A glutamate on a helix of the target, an antitoxin, sits amid the heavy-chain loops of an antibody Fv, with an aspartate beside it and a tyrosine and proline just beyond.

Target sequence: MTIERISVDPNICHGQACIKGTRIPVHQIVRMLANGDQMDQLLEDYPTIHIKDIYACLDYAATLAEEQITPLEKLESAV

Starting Fv: VH: QVQLVQSGAEVKKPGSSVKVSCKASGGDLSKRILSWVRQAPGQGLEYLGWIHASIDTTKYNEKFKGRVTITADKSTSTAYMELSSLRSEDTAVYYCARFSFQSTPNREPGDYWGQGTMVTVSS VL: DVVMTQSPLSLPVTLGQPASISCRSSQSLVDSDGDTLLYWFQQRPGQSPRRLIYKVSNRDSGVPDRFSGSGSGTDFTLKISRVEAEDVGVYYCMQALQEPYTFGQGTKLEIK

Predicted starting complex, target first:
């Protein structure tokens, strides 16, 4: 599956999803936002990131969070 | 206004390590990237790497892989750069810096640099 | 790494005259959205560097309008329309398209 502005390449970021054209992992951006970083601060710190890239990272995370099939037993034993 | 204040000059022997500190005042160290850059005497600028303290994430220039370690202490708003296995070529002024690569409407312009820390490696 | 090459490395200039500094990158600095990630810094004697220009041609607040940046792709220029005594120092271009960020060798501007 392809999400605009996101790439997966086994030779980049250990095959993790990254913002296309960069080596910045999606999980890094999502974690910074979850920790309360402001979007304009991310834009100032990362010269190759645009606001639509941040939205793409969030959309990628939301897609992964969508339940396809997750057995309840697996969730409970992972605690 | 953010100020970055660095530790004082150091004289080191080859093969040893140096740890330079950079303390932020007037701003929040933990939610911004802090970069390290060096400048050998009479030479240009060389990027070392950066840290984002809130998620404890670092990135290093591959040239220095294995010798440079960047850390931060959020409780004191202080970042550290440690360079090991020192050589005479590591003699330089070391800067911490907070780059702003684009403008936003409500922020002061530009980057912020520490005053620099001279590290001299000699026998 | 992206190699940044400046010329000249030494630039003696008469007060009030224009100055021009060239910077060339080993690859295009244009990102996927069309931004060109080329920056100019000034380092006055005995001081830390400071940014003058971001993304080719945008002056930082407080930078005099006698400074201008231009260029595209791999070839860039910083111009000072009329050099003043306070402009003495070393000027660096920097690319931020690809980590590690890399600087040119520096151009030392001096008053003749």
């Amino acid at each position: 599956m392809t999400i605009e502005r996101i790439s997966v390449d086994p030779n980049i970021c250990h095959g993790q999803a990254c913002i296309k054209g960069t080596r910045i992992p999606v999980h890094q951006i999502v974690r910074m936002l979850a920790n309360g970083d402001q979007m304009d601060q991310l834009l100032e710190d990362y010269p190759t990131i645009h606001i639509k890239d941040i939205y793409a990272c969030l959309d990628y995370a939301a897609t992964l969070a969508e339940e396809q099939i997750t057995p309840l037993e697996k969730l409970e034993s992972a605690v | 206004q953010v100020q970055l204040v660095q530790s004082g000059a150091e004289v080191k022997k080859p093969g040893s390590s140096v740890k330079v500190s950079c303390k932020a005042s007037g701003g929040d160290l933990s939610k911004r990237i802090l970069s390290w850059v060096r400048q050998a005497p009479g030479q240009g600028l060389e990027y070392l790497g950066w840290i984002h303290a809130s998620i404890d994430t670092t990135k290093y220039n591959e040239k220095f892989k294995g010798r440079v370690t960047i850390t931060a202490d959020k409780s004191t708003s202080t970042a550290y750069m440690e360079l090991s296995s020192l050589r005479s070529e590591d003699t330089a002024v070391y800067y911490c810096a907070r780059f702003s690569f684009q403008s936003t409407p409500n922020r002061e312009p530009g980057d912020y640099w520490g005053q620099g820390t001279m590290v001299t490696v000699s026998s | 790494d992206v190699v940044m090459t400046q010329s000249p490395l030494s630039l003696p200039v008469t007060l009030g005259q224009p100055a021009s500094i060239s910077c060339r990158s080993s690859q295009s600095l244009v990102d996927s959205d069309g931004d060109t990630l080329l920056y100019w810094f000034q380092q006055r004697p005995g001081q830390s560097p400071r940014r003058l220009i971001y993304k080719v041609s945008n002056r930082d607040s407080g930078v005099p309008d006698r400074f201008s940046g231009s260029g595209s792709g791999t070839d860039f220029t910083l111009k000072i329309s009329r050099v003043e005594a306070e402009d003495v120092g070393v000027y660096y271009c920097m690319q931020a398209l690809q980590e590690p960020y890399t600087f040119g060798q520096g151009t030392k501007l001096e008053i003749k």

That glutamate is E44, followed by D45, Y46 and P47. Antibody residues are marked heavy or light, and unmarked residues belong to the target. Numbering runs sequentially along each chain rather than by an antibody scheme. All structures and outcomes here are computed, not measured, and real binding may differ. Each variant is built on and compared with the reference, the best design so far.

## Heavy 101

Q: What follows from F to R at position 101, in CDR-H3?

A: The variant is predicted to bind more weakly. Heavy F101 pairs its backbone with that of E44 and rests against D45 and P47. Arginine may be a poor substitute for that ring despite the nearby acids, but the variant cannot be placed reliably.

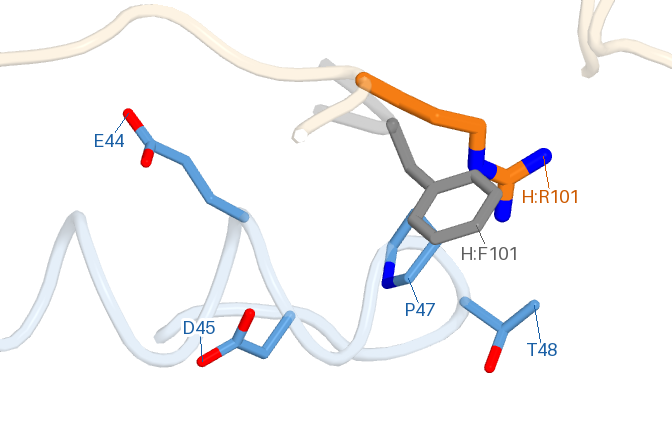
Heavy F to R at position 101, with the old side chain gray, the new one orange, and target E44, D45, P47 and T48 blue. In every panel, a dashed line is a polar contact in that particular model; the text counts only contacts that most of the models share.

## Heavy 104

Q: Does T to S at position 104, in CDR-H3, matter?

A: It is predicted to be neutral, and the reference stays. Threonine touches D40 and hydrogen-bonds to E44, whereas serine holds no lasting contact, so those threonine contacts seem to add little.

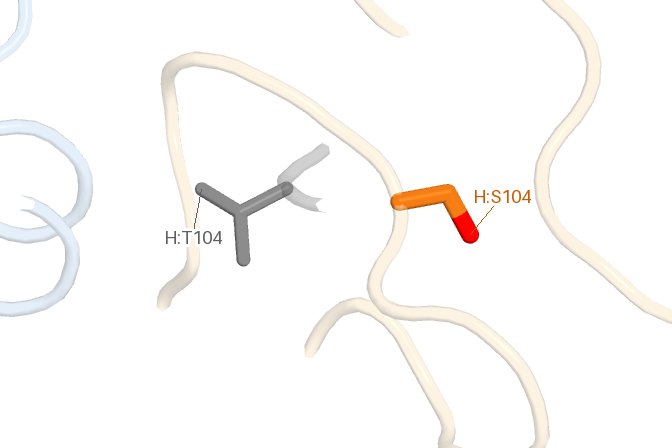
Heavy T to S at position 104, with the old binder overlaid on the new pose and no target residue near enough to draw.

## Heavy 101 and 102

Q: What about F to E at position 101 with Q to I at position 102?

A: The pair is predicted to diminish binding greatly. No dependable pose emerges, but glutamate plausibly repels E44 and D45, and isoleucine cannot reproduce the hydrogen bond from the heavy Q102 side chain to the L43 backbone. Either could be responsible.

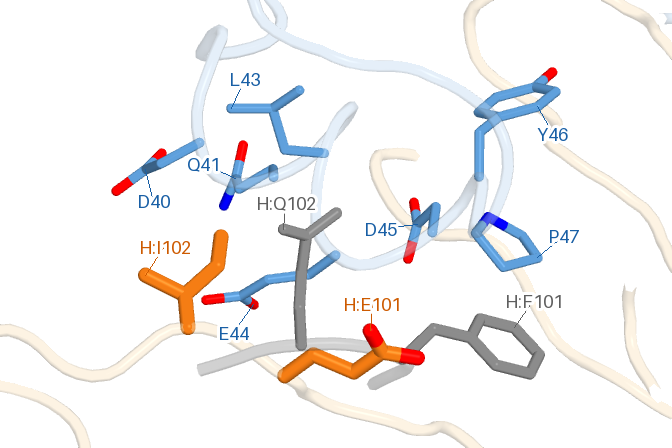
Heavy F to E at position 101 and Q to I at position 102, overlaid on the earlier pose near L43, E44, D45 and P47.

## Heavy 33 and light 96

Q: How does I to Y at heavy position 33 fare alongside A to L at light position 96?

A: This is expected to hurt badly. Heavy I33, in CDR-H1, lies against D45 and Y46, and light A96, in CDR-L3, against P47. Larger side chains may crowd either spot, though the new pose is too uncertain to tell.

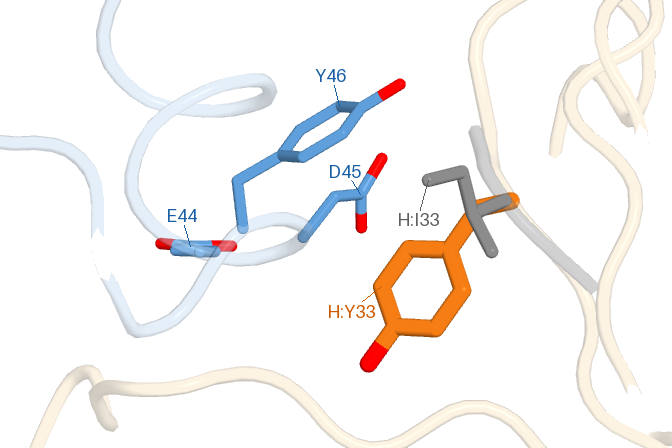
Heavy I to Y at position 33, overlaid on the earlier pose beside E44, D45 and Y46.

## Heavy 32 and 107

Q: What comes of R to K at position 32 with R to Q at position 107?

A: Weaker binding is predicted, with no trustworthy pose. In the reference, heavy R32 forms salt bridges with E44 and D45, and heavy R107 with E44. Glutamine drops a charge and lysine lacks arginine's broad hydrogen-bonding head, so either may suit these acids less well.

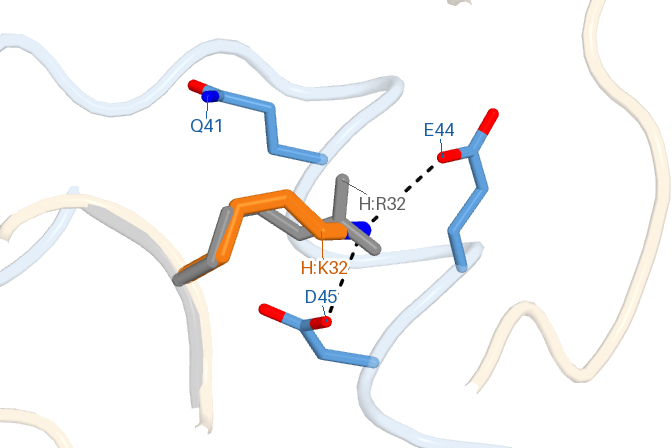
Heavy R to K at position 32, with Q41, E44 and D45.

## Heavy 104 and light 33

Q: And T to V at heavy position 104 with D to E at light position 33?

A: This variant is predicted to bind more tightly and becomes the reference. Valine keeps the packing against D40 and E44 without the hydrogen bond, while heavy S100 gains one to E44. In CDR-L1, light E33 retains the salt bridge to R5 and contact with H50 but no longer sits near the like-charged D53. Light D35 leaves H50. The credit cannot be divided between the substitutions.

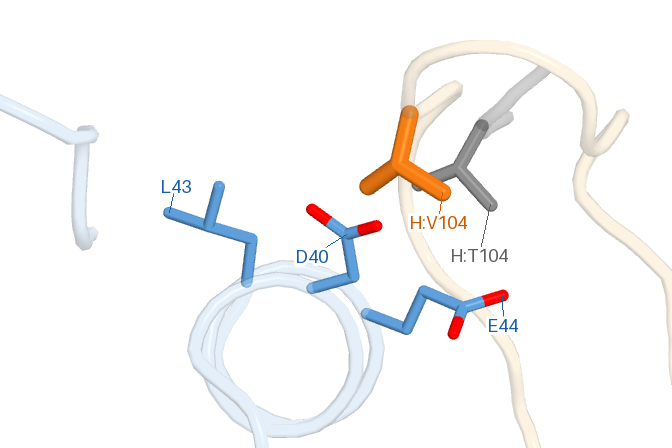
Heavy T to V at position 104, with D40, L43 and E44.

## Heavy 99 and light 37

Q: What happens with F to Y at heavy position 99 and L to I at light position 37?

A: Together they are predicted to be deleterious. Either ring at heavy 99 only grazes E44 and D45. Light I37 keeps leucine's contact with P47 but loses T48, which may contribute, even though heavy R107 gains a salt bridge to D40.

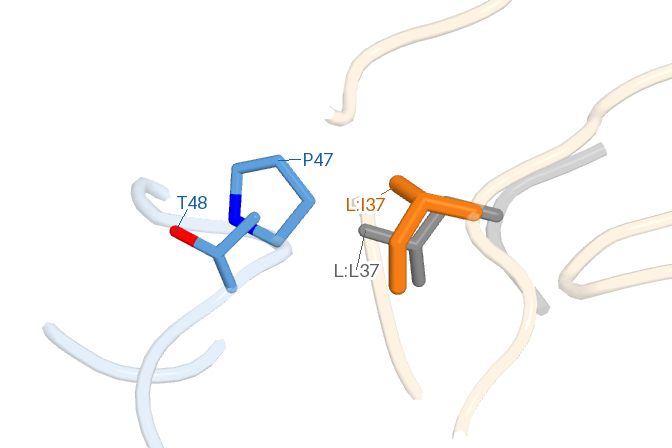
Light L to I at position 37, with P47 and T48.

## Heavy 101 and light 33

Q: Where does F to I at heavy position 101, with E to A at light position 33, lead?

A: The variant is predicted to bind far more weakly, and its placement is unresolved. Isoleucine lacks the flat ring that lay against D45 and P47, and alanine cannot form a salt bridge with R5. Either loss might matter.

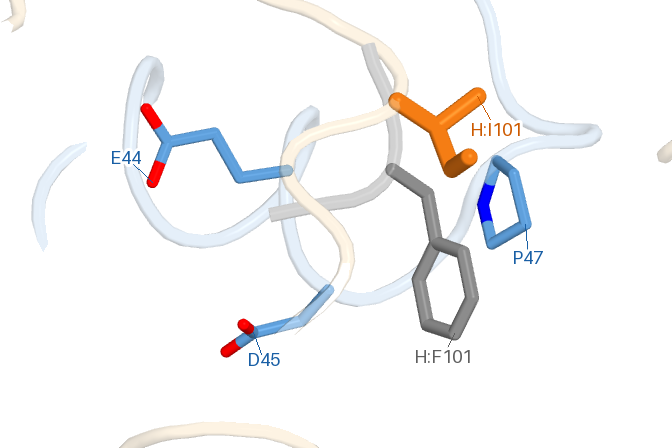
Heavy F to I at position 101, with E44, D45 and P47.

## Light 31 and 39

Q: What do D to L at position 31 and Y to R at position 39 do in CDR-L1?

A: Predicted binding is essentially unchanged, and neither is kept. Light D31 only skims P47, T48 and H50 in the reference, while leucine settles against T48. Light Y39 brushes P47, and arginine finds no stable partner.

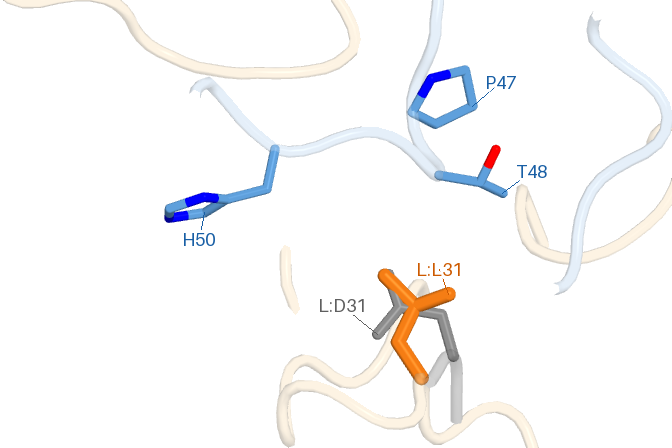
Light D to L at position 31, with P47, T48 and H50.

## Heavy 104 again

Q: What is the effect of V to A at position 104?

A: It is expected to hurt. Alanine gives up valine's contacts with D40 and E44, and heavy I55 loses touch with Q28. Since threonine and serine fare alike, the useful feature is probably nonpolar bulk rather than size alone.

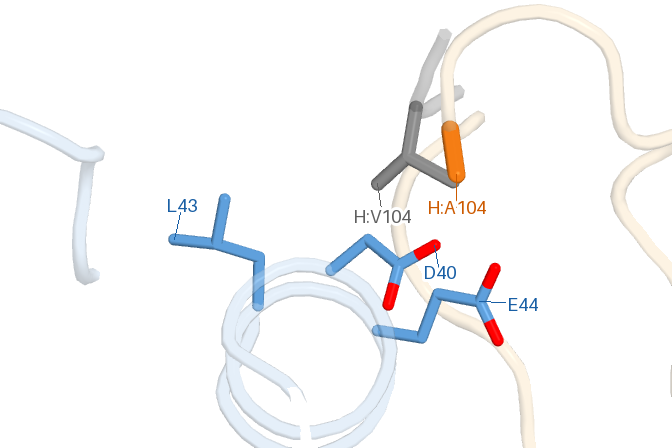
Heavy V to A at position 104, with D40, L43 and E44.

## Light 31

Q: How about D to F at position 31?

A: This substitution is predicted to boost binding and is carried forward. The ring lies against T48 and H50, which aspartate hardly reaches, suggesting that a broad nonpolar face suits this loop. Elsewhere, heavy R107 gains a salt bridge to D40 and light Y101 parts from P47.

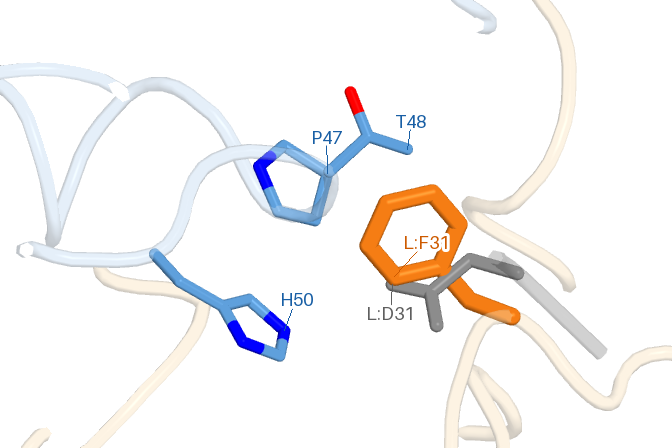
Light D to F at position 31, with P47, T48 and H50.

## Heavy 100

Q: What does S to F at position 100 do in CDR-H3?

A: It is predicted to diminish binding. Phenylalanine still touches E44 but cannot supply serine's hydrogen bond, and heavy R32 loses its packing there. Heavy Q102 gains a bond to the Y46 backbone, apparently too little to compensate.

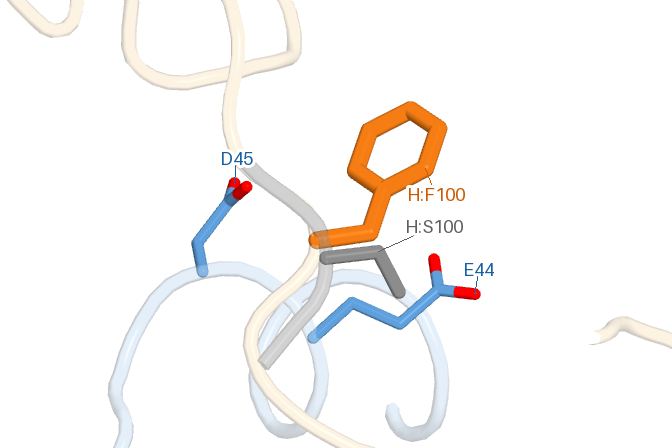
Heavy S to F at position 100, with E44 and D45.

## Heavy 52 and light 33

Q: What results from H to R at heavy position 52 with E to D at light position 33?

A: The pair is predicted to be beneficial, and both enter the reference. In CDR-H2, histidine by now touches only M32. Arginine keeps that contact and adds salt bridges to D37 and D45, a plausible gain on an acidic surface. Light E33 has lost its steady contacts, whereas the restored aspartate hydrogen-bonds to H50, so either substitution may contribute. Heavy K31 also reaches G36 and heavy Q102 bonds to the Y46 backbone, while light A96 leaves P47.

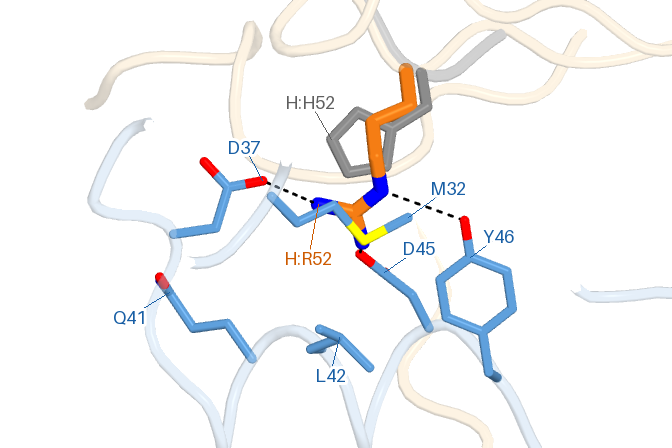
Heavy H to R at position 52, with M32, D37, D45 and Y46.

## Heavy 102 and light 37

Q: How do Q to R at heavy position 102 and L to F at light position 37 fare?

A: They are predicted to be strongly deleterious. Glutamine hydrogen-bonds to the backbone of L43, Y46 and I49. Arginine keeps the I49 bond but otherwise bonds to the P47 backbone and H50. Light F37 adds T48 to its contact with P47. Meanwhile heavy V104 loses D40, L43 and E44, so the new contacts may come at the cost of unseating CDR-H3.

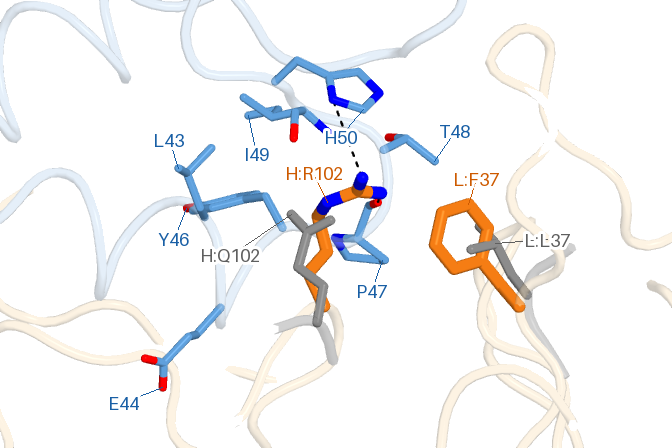
Heavy Q to R at position 102 and light L to F at position 37, with L43, E44 and Y46 through H50.

## Heavy 33

Q: What follows from I to G at position 33, in CDR-H1?

A: The variant is predicted to bind more weakly. The backbone hydrogen bond to D45 survives, but side-chain packing against D45 and Y46 disappears. New contacts from heavy W50 to Y46 and light A96 to P47 seem not to replace it.

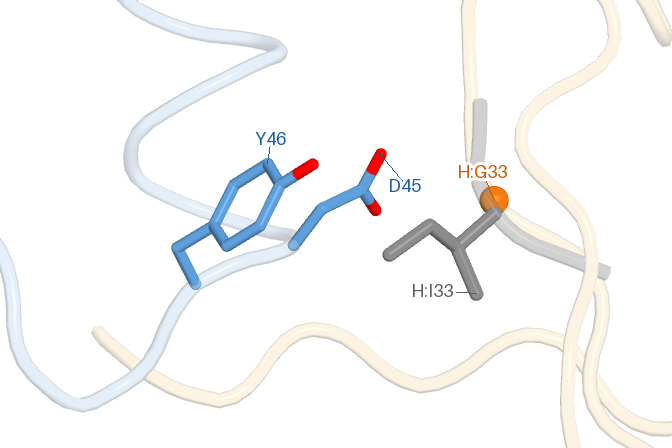
Heavy I to G at position 33, with D45 and Y46.

## What the predictions favor

The best design combines heavy H to R at position 52, heavy T to V at position 104 and light D to F at position 31, with light 33 back at its original aspartate. It is predicted to bind far more tightly than the start, with moderate confidence in the modelled interface.

Its sequence: VH: QVQLVQSGAEVKKPGSSVKVSCKASGGDLSKRILSWVRQAPGQGLEYLGWIRASIDTTKYNEKFKGRVTITADKSTSTAYMELSSLRSEDTAVYYCARFSFQSVPNREPGDYWGQGTMVTVSS VL: DVVMTQSPLSLPVTLGQPASISCRSSQSLVFSDGDTLLYWFQQRPGQSPRRLIYKVSNRDSGVPDRFSGSGSGTDFTLKISRVEAEDVGVYYCMQALQEPYTFGQGTKLEIK

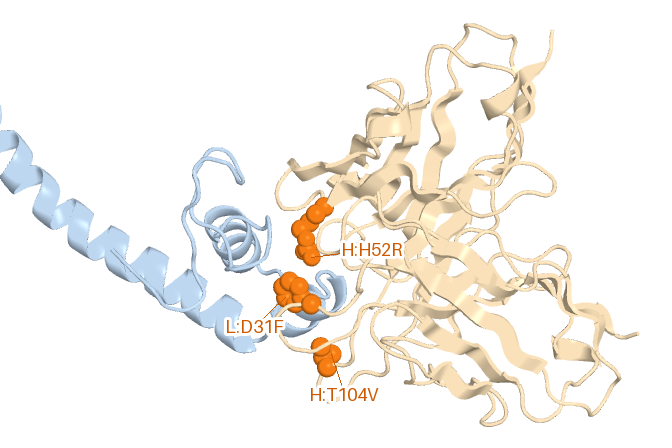
The whole final complex, with the target pale blue, the binder pale orange and side chains that differ from the start as orange spheres.

The predictions favor positive charge facing D37, D40, E44 and D45, supplied by arginines at heavy 32, 52 and 107. They also favor a small hydrogen-bond donor at heavy 100 for E44, and glutamine at heavy 102 for the target backbone, although heavy 32, 52, 102 and 107 are only ever changed alongside another position.

Nonpolar packing completes the modelled interface: isoleucine at heavy 33 against Y46, phenylalanine at heavy 101 against P47, valine at heavy 104 along the helix, and phenylalanine at light 31 against G21, T22 and T48. Light D33 partners H50, and light L37 covers P47.

The predictions argue against replacing the heavy F101 ring, even with a positive charge, against trimming heavy 33 or 104 to the smallest side chains, and against trading the heavy S100 hydroxyl for a bulky ring.